# Side-chain substitutions in a minibinder against a clostridial helix-turn-helix protein

An arginine on one helix of the target offered a binder two kinds of chemistry: a hydrocarbon stem for nonpolar contact and a charged tip for salt bridges. Nearby lay a hydrophobic patch edged by polar residues. The target was a helix-turn-helix domain-containing protein from *Clostridium paraputrificum*, possibly a single domain of it, and the binder was a helical miniprotein of 94 residues. All structures and outcomes here were predicted by computer, and none was tested experimentally.

Target sequence: MTQGEKLQKLIEDCFNGDRGECASILGISESTVSRIINGNNKPGRSVIAKIMNYCNENNIDFNKYLSF

Starting binder: MSEEDEQAREFRERYEQFAENIESFAKMIYEEMPPEEAEEIVRELRELRERFRREARGVNAKDREAMEQFLRYFREKFLELVQRADEIADESDQ

In silico complex, binder last:
């Protein structure tokens, strides 16, 4: 699975498919979410930290949703 | 394939993905941060990866609770280093 596919999977699994809610809860812009899902950008250090922090706080294995 | 064999395959896949993620993050830090800020964190990330590989040999993959505790411990250690890198980068921007 690509980075974008894994982020889309996180959104489906944890945010009921709502990109806006995912962006809001993770603390990143919705445009950043879209660019990563579309394969236009790789997540940088800050975005990775935010995804990992969310996963850890929710007892989720972030390796399921991140592939560098 | 037995249930035990399926669990062992799952652990191996998660093990490999995790080790790859640590190294990939180390490479990202090396590229994104000034060398003097990145060097210690990259060293710690690579030491964590080696410790993870070494200790994984002692984990009974047939014991799901032990496997999950092992992976959780190392995920927490990895996150600590990611957070330190983020804090250092923020300080450099100020």
């Amino acid at each position: 699975m690509t980075q974008g596919e894994k982020l889309q999977k996180l959104i489906e699994d944890c945010f009921n498919g709502d990109r806006g809610e995912c962006a809001s809860i993770l603390g990143i812009s919705e445009s950043t979410v879209s660019r990563i899902i579309n394969g236009n950008n790789k997540p940088g250090r800050s975005v990775i930290a935010k995804i990992m922090n969310y996963c850890n706080e929710n007892n989720i294995d972030f390796n399921k949703y991140l592939s560098f | 394939m037995s249930e035990e064999d399926e669990q062992a395959r799952e652990f191996r896949e998660r093990y490999e993905q995790f080790a790859e993620n640590i190294e990939s993050f180390a490479k990202m830090i090396y590229e994104e941060m000034p060398p003097e800020e990145a060097e210690e964190i990259v060293r710690e990330l690579r030491e964590l990866r080696e410790r993870f590989r070494r200790e994984a040999r002692g984990v009974n993959a047939k014991d799901r609770e032990a496997m999950e505790q092992f992976l959780r411990y190392f995920r927490e250690k990895f996150l600590e280093l990611v957070q330190r890198a983020d804090e250092i980068a923020d300080e450099s921007d100020q």

Initially, the binder's Glu32 and Asp86 formed salt bridges with that arginine, Arg45. The binder's first helix also reached target Ile48, Asn63 and Phe68, while its third covered Ala49, Met52 and Phe62. Each variant was made from the running best and compared with it.

## 1. Position 18

With leucine in place of the binder's Phe18, the modelled interface was essentially unchanged. Leucine lay against target Phe62 and Asn63 just as the ring had, suggesting that aromaticity was unnecessary here. The starting design remained the running best.

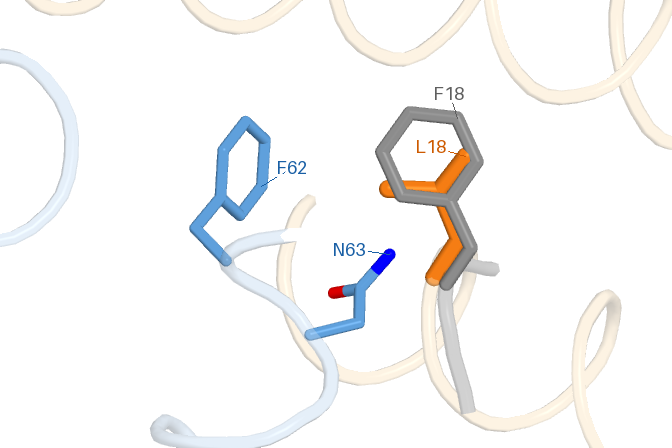
Leucine in place of Phe18 beside Phe62 and Asn63, with the old side chain gray, the new one orange and target residues blue. Each close-up shows one of several predicted models, with close polar atoms joined by dashes; only those that persist from model to model count as bonds in the text.

## 2. Positions 78 and 82

Tyrosine in place of Phe78, together with proline in place of Val82, made the modelled interface deteriorate sharply. The binder could no longer be placed reliably. Both original residues, on its third helix, had touched target Met52. Proline disrupts helical hydrogen bonding and tyrosine brings a hydroxyl to a nonpolar patch, so either could have been responsible.

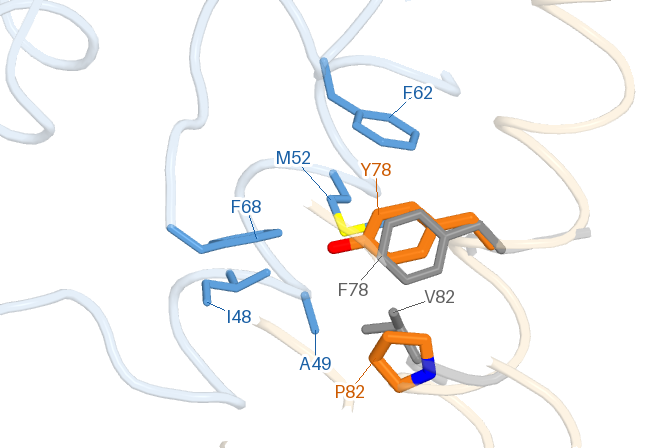
Tyrosine in place of Phe78 and proline in place of Val82, overlaid on the earlier pose with target Ile48, Ala49, Met52, Phe62 and Phe68.

## 3. Position 18

Asparagine in place of Phe18 improved the modelled interface. Nonpolar contact gave way to a hydrogen bond with target Asn63, and the binder's Phe25 and Phe78 both reached target Phe68. Since leucine had made no difference, the gain plausibly came from giving the target's amide a polar partner. This variant became the running best.

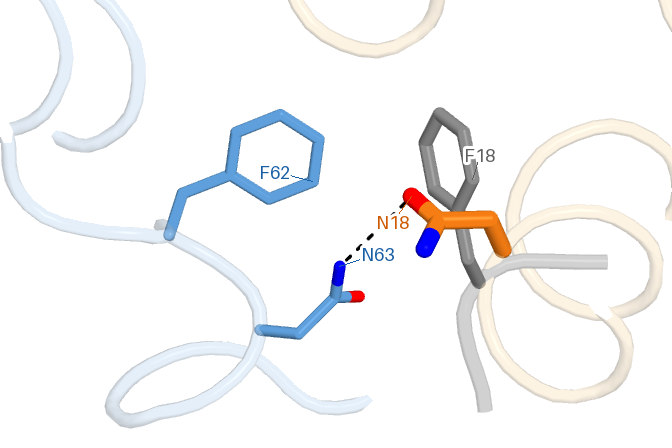
Asparagine in place of Phe18, with target Phe62 and Asn63.

## 4. Positions 65 and 79

Alanine in place of Glu65 and histidine in place of Leu79 left the modelled interface much as it was. Binder position 65 had no consistent contact with the target, and histidine kept leucine's neighbours, target Met52, Asn53 and Asn56. Neither substitution was carried forward.

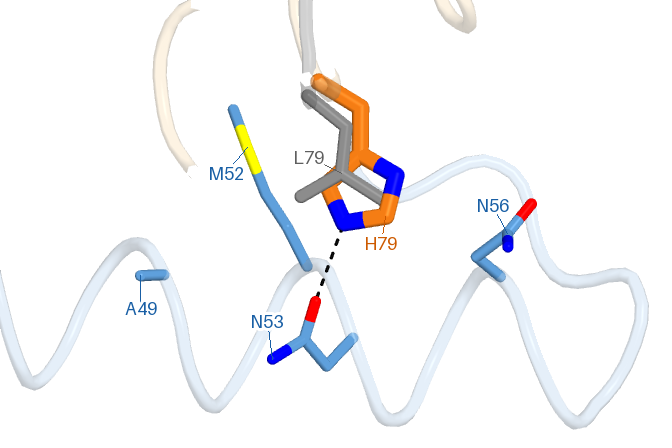
Histidine in place of Leu79, with target Ala49, Met52, Asn53 and Asn56.

## 5. Position 21

With glycine in place of Asn21, the modelled interface improved. The binder's asparagine had hydrogen-bonded to target Asn63 and rested against Phe68, which glycine only grazed. However, the binder's Gln17 now met Asn63, and its Ser24 formed a hydrogen bond to the Phe68 backbone. Removing the side chain may have let the first helix settle more comfortably. Glycine was retained.

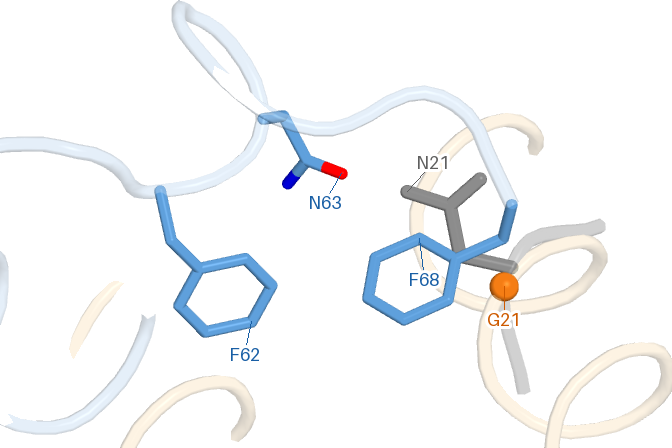
Glycine in place of Asn21, with target Phe62, Asn63 and Phe68.

## 6. Positions 28 and 83

Isoleucine in place of Met28 and methionine in place of Gln83 together improved the modelled interface. Met28 had spanned target Gly44, Arg45 and Ile48, whereas isoleucine met only Arg45. Position 83 exchanged a hydrogen bond to target Asn53 for faint contact with Ala49 and Asn53, and Ser24 lost its backbone bond. Meanwhile the binder's Glu32 came to rest against Arg45 and hydrogen-bonded to its backbone. A closer fit around the arginine may have outweighed the losses, though neither substitution could be credited alone. Both entered the running best.

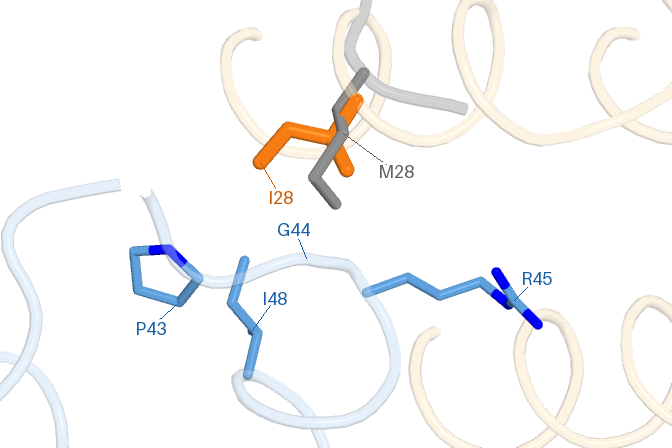
Isoleucine in place of Met28, with target Pro43, Gly44, Arg45 and Ile48.

## 7. Position 39

Alanine in place of Glu39 had no appreciable effect on the modelled interface. Neither side chain engaged the target from this position on the binder's second helix, and glutamate stayed.

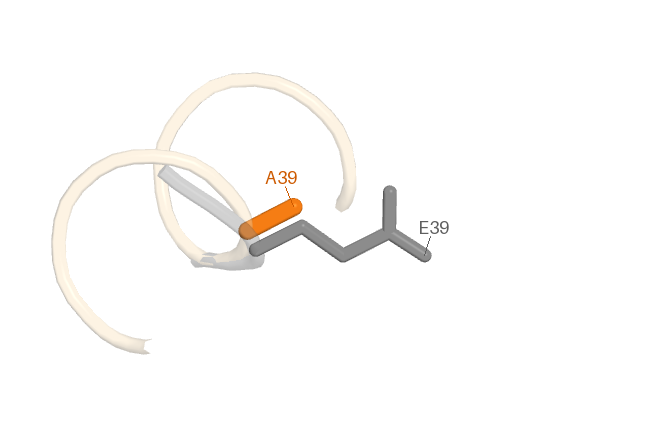
Alanine in place of Glu39, with no target residue near enough to draw.

## 8. Position 72

The modelled interface held steady with alanine in place of Arg72. The binder's arginine had merely brushed target Asn59, and losing that contact apparently cost little. The running best was unchanged.

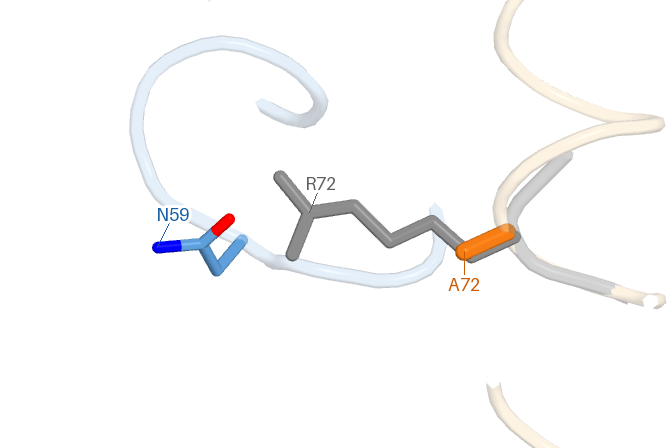
Alanine in place of Arg72, with target Asn59.

## 9. Position 79

Histidine in place of Leu79, this time alone, caused the modelled interface to deteriorate. It kept contact with target Met52, Asn53 and Asn56 and even added a hydrogen bond to Asn56, so the contacts did not explain the decline. Histidine had been tolerated in variant 4, alongside Ala65 in an earlier design, suggesting that its cost depended on context. Leucine was kept.

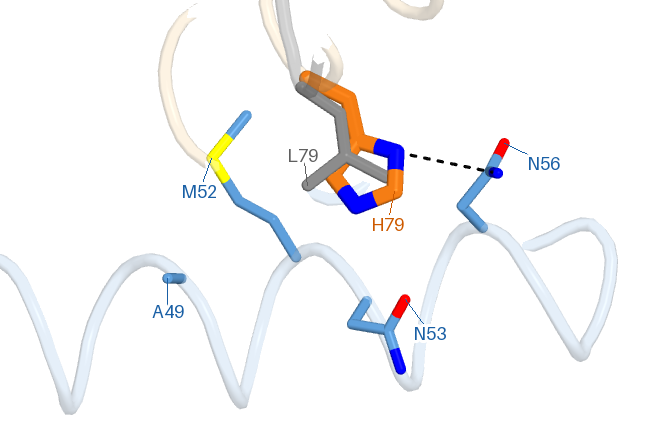
Histidine in place of Leu79, with target Ala49, Met52, Asn53 and Asn56.

## 10. Positions 72 and 82

With serine in place of Arg72 and phenylalanine in place of Val82, the modelled interface deteriorated severely. No dependable binding arrangement emerged. Because position 72 had tolerated alanine, suspicion fell on the phenylalanine, whose ring may not have fitted where valine sat against target Ala49 and Met52.

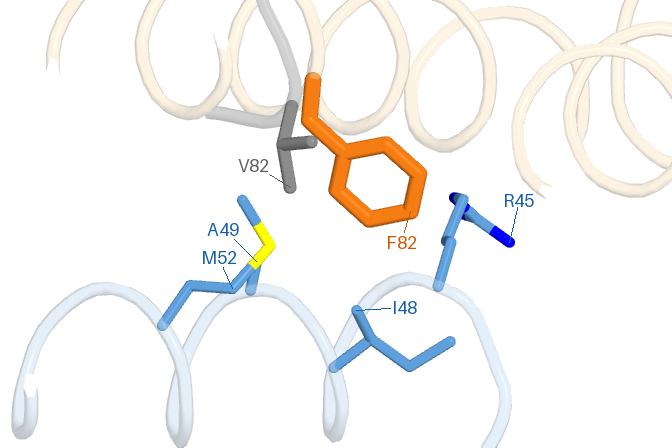
Phenylalanine in place of Val82, with target Arg45, Ile48, Ala49 and Met52.

## 11. Positions 75 and 78

Alanine in place of Arg75, combined with leucine in place of Phe78, brought a deterioration in the modelled interface. Position 75 lost its salt bridge to target Asp61, although it still touched Phe62 and its backbone hydrogen-bonded to Asn56. Leucine retained target Met52 and Phe62 but fell short of Phe68. Either loss could have mattered.

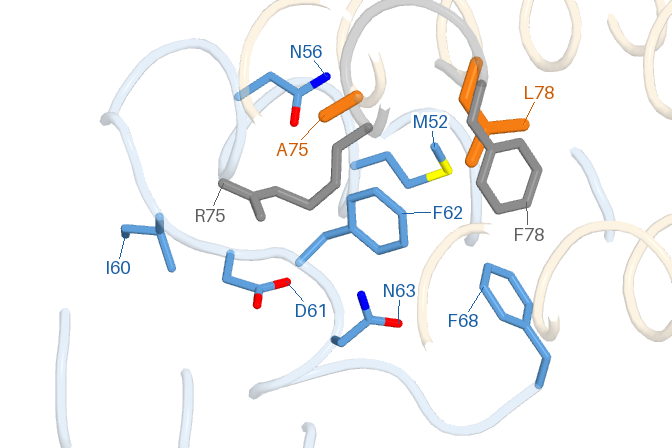
Alanine in place of Arg75 and leucine in place of Phe78, with target Met52, Asn56, Ile60, Asp61, Phe62, Asn63 and Phe68.

## 12. Positions 14 and 86

The modelled interface deteriorated greatly with tryptophan in place of Arg14 and glycine in place of Asp86. Salt bridges vanished at both ends of the site, from position 14 to target Asp61 and from position 86 to target Arg45. The binder's Arg75 also lost its bridge to Asp61. New contacts from its Met33, Val82 and Met83 apparently could not replace this charge pairing.

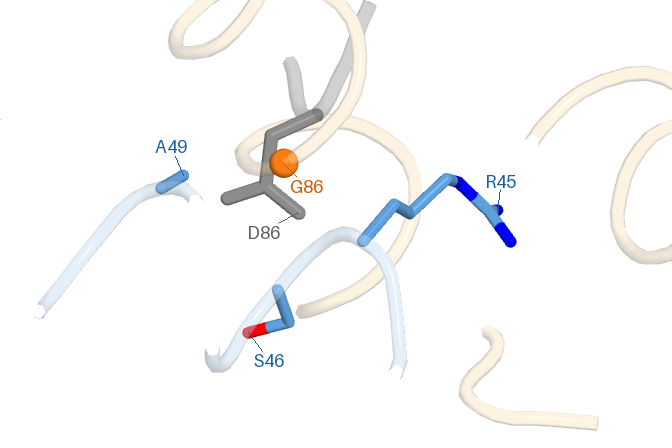
Glycine in place of Asp86, with target Arg45, Ser46 and Ala49.

## 13. Position 76

Glutamine in place of Glu76 neither improved the modelled interface nor made it deteriorate. A glancing contact with target Asn56 became a hydrogen bond, perhaps worth little at an edge where water could compete. The substitution was not adopted.

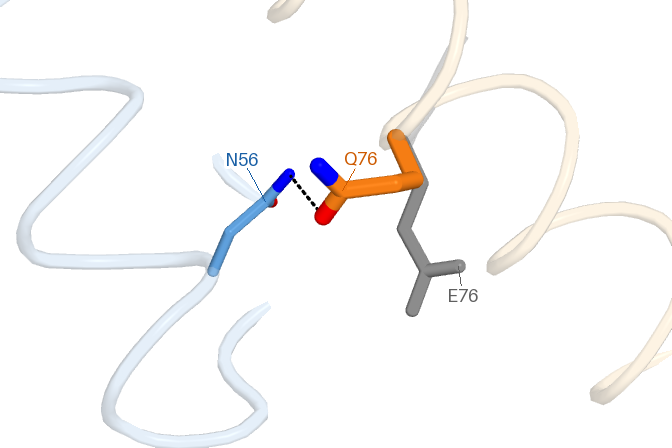
Glutamine in place of Glu76, with target Asn56.

## 14. Positions 72 and 78

Given valine in place of Arg72 and tyrosine in place of Phe78, the modelled interface deteriorated. Valine lay clear of the target. Tyrosine kept target Met52 and Phe62, but both it and the binder's Phe25 lost Phe68, which Ile28 now touched. With Arg72 previously dispensable, a hydroxyl unsettling this hydrophobic cluster was the likelier cause.

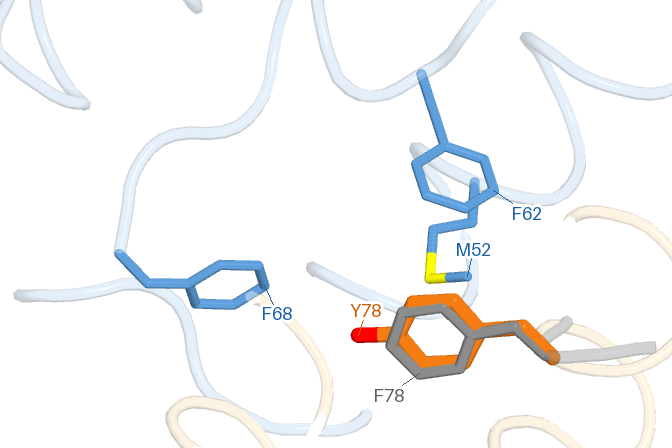
Tyrosine in place of Phe78, with target Met52, Phe62 and Phe68.

## 15. Positions 76 and 78

Leucine in place of both Glu76 and Phe78 led the modelled interface to deteriorate. Position 76 still only skimmed target Asn56, while Leu78 again missed Phe68. Although position 78 was never varied alone, the pattern suggested that it needed phenylalanine's nonpolar reach.

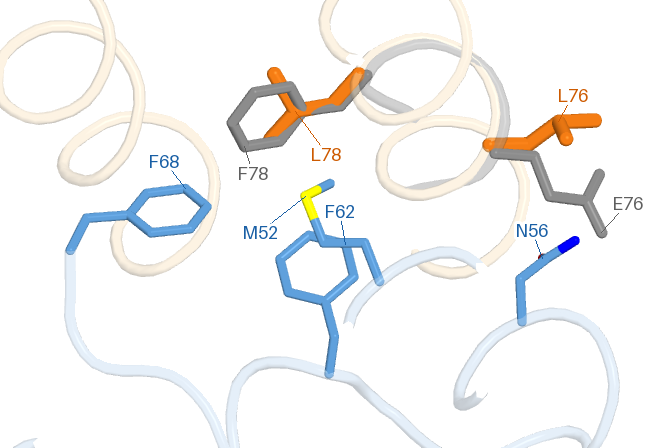
Leucine in place of both Glu76 and Phe78, with target Met52, Asn56, Phe62 and Phe68.

## 16. Positions 25 and 29

Isoleucine in place of Phe25 and tyrosine in place of Ile29 produced a modelled interface on a par with the running best. Position 25 kept target Phe68 but gave up Arg45 and Ile48. One helical turn away, tyrosine made fuller contact with Arg45 than Ile29 had, possibly compensating. The pair was not retained.

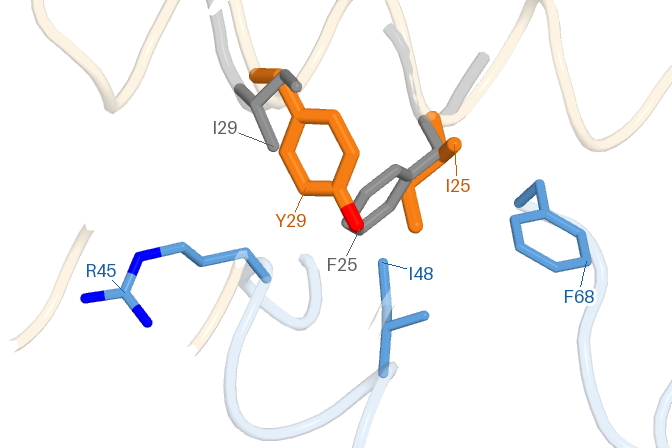
Isoleucine in place of Phe25 and tyrosine in place of Ile29, with target Arg45, Ile48 and Phe68.

## 17. Positions 83 and 86

With leucine in place of Met83 and glutamate in place of Asp86, the modelled interface improved. Leucine made only slight contact with target Asn53. The longer glutamate preserved the salt bridge to target Arg45, lay along Arg45, Ser46 and Ala49, and added a hydrogen bond to Ser46. The binder's Met33 also reached Arg45. Glutamate's extra reach was a plausible explanation, though it was not tested separately. Both substitutions were kept.

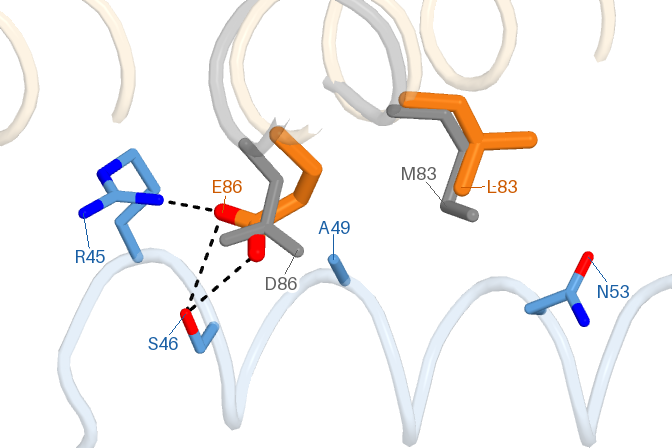
Glutamate in place of Asp86 and leucine in place of Met83, with target Arg45, Ser46, Ala49 and Asn53.

## What the target asked of a binder

Variant 17 was the best overall, with a confidently modelled interface far better than the starting one. It carried Asn18, Gly21, Ile28, Leu83 and Glu86.

Final binder: MSEEDEQAREFRERYEQNAEGIESFAKIIYEEMPPEEAEEIVRELRELRERFRREARGVNAKDREAMEQFLRYFREKFLELVLRAEEIADESDQ

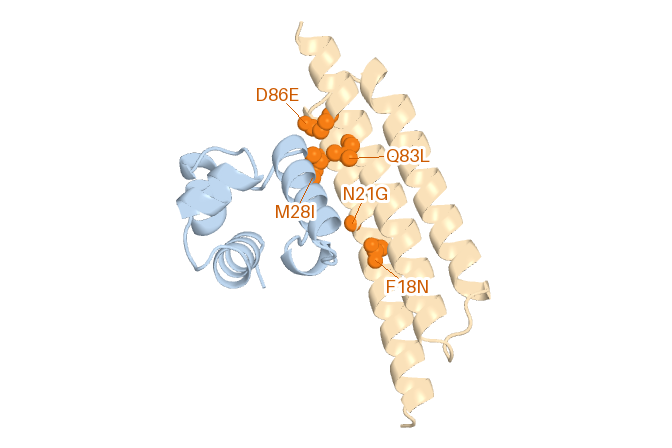
The final complex, with the target pale blue, the binder pale orange and side chains differing from the start as orange spheres.

The predictions favored enclosing target Arg45 with acids at binder positions 32 and 86 and nonpolar side chains at 25, 28, 29 and 33. Over the target's hydrophobic patch, they favored phenylalanine at binder position 78, leucine at 79 and a compact valine at 82. Target Asn63 was best served by asparagine at binder position 18 with glycine at 21, and target Asp61 by keeping the binder's Arg75.

The predictions argued against proline or a bulky ring at 82, tyrosine or leucine at 78, and removal of the salt bridges, although each inference rested on paired substitutions. Histidine at 79 was neutral at best, and neither distant substitutions nor extra hydrogen bonds to target Asn56 brought a predicted gain.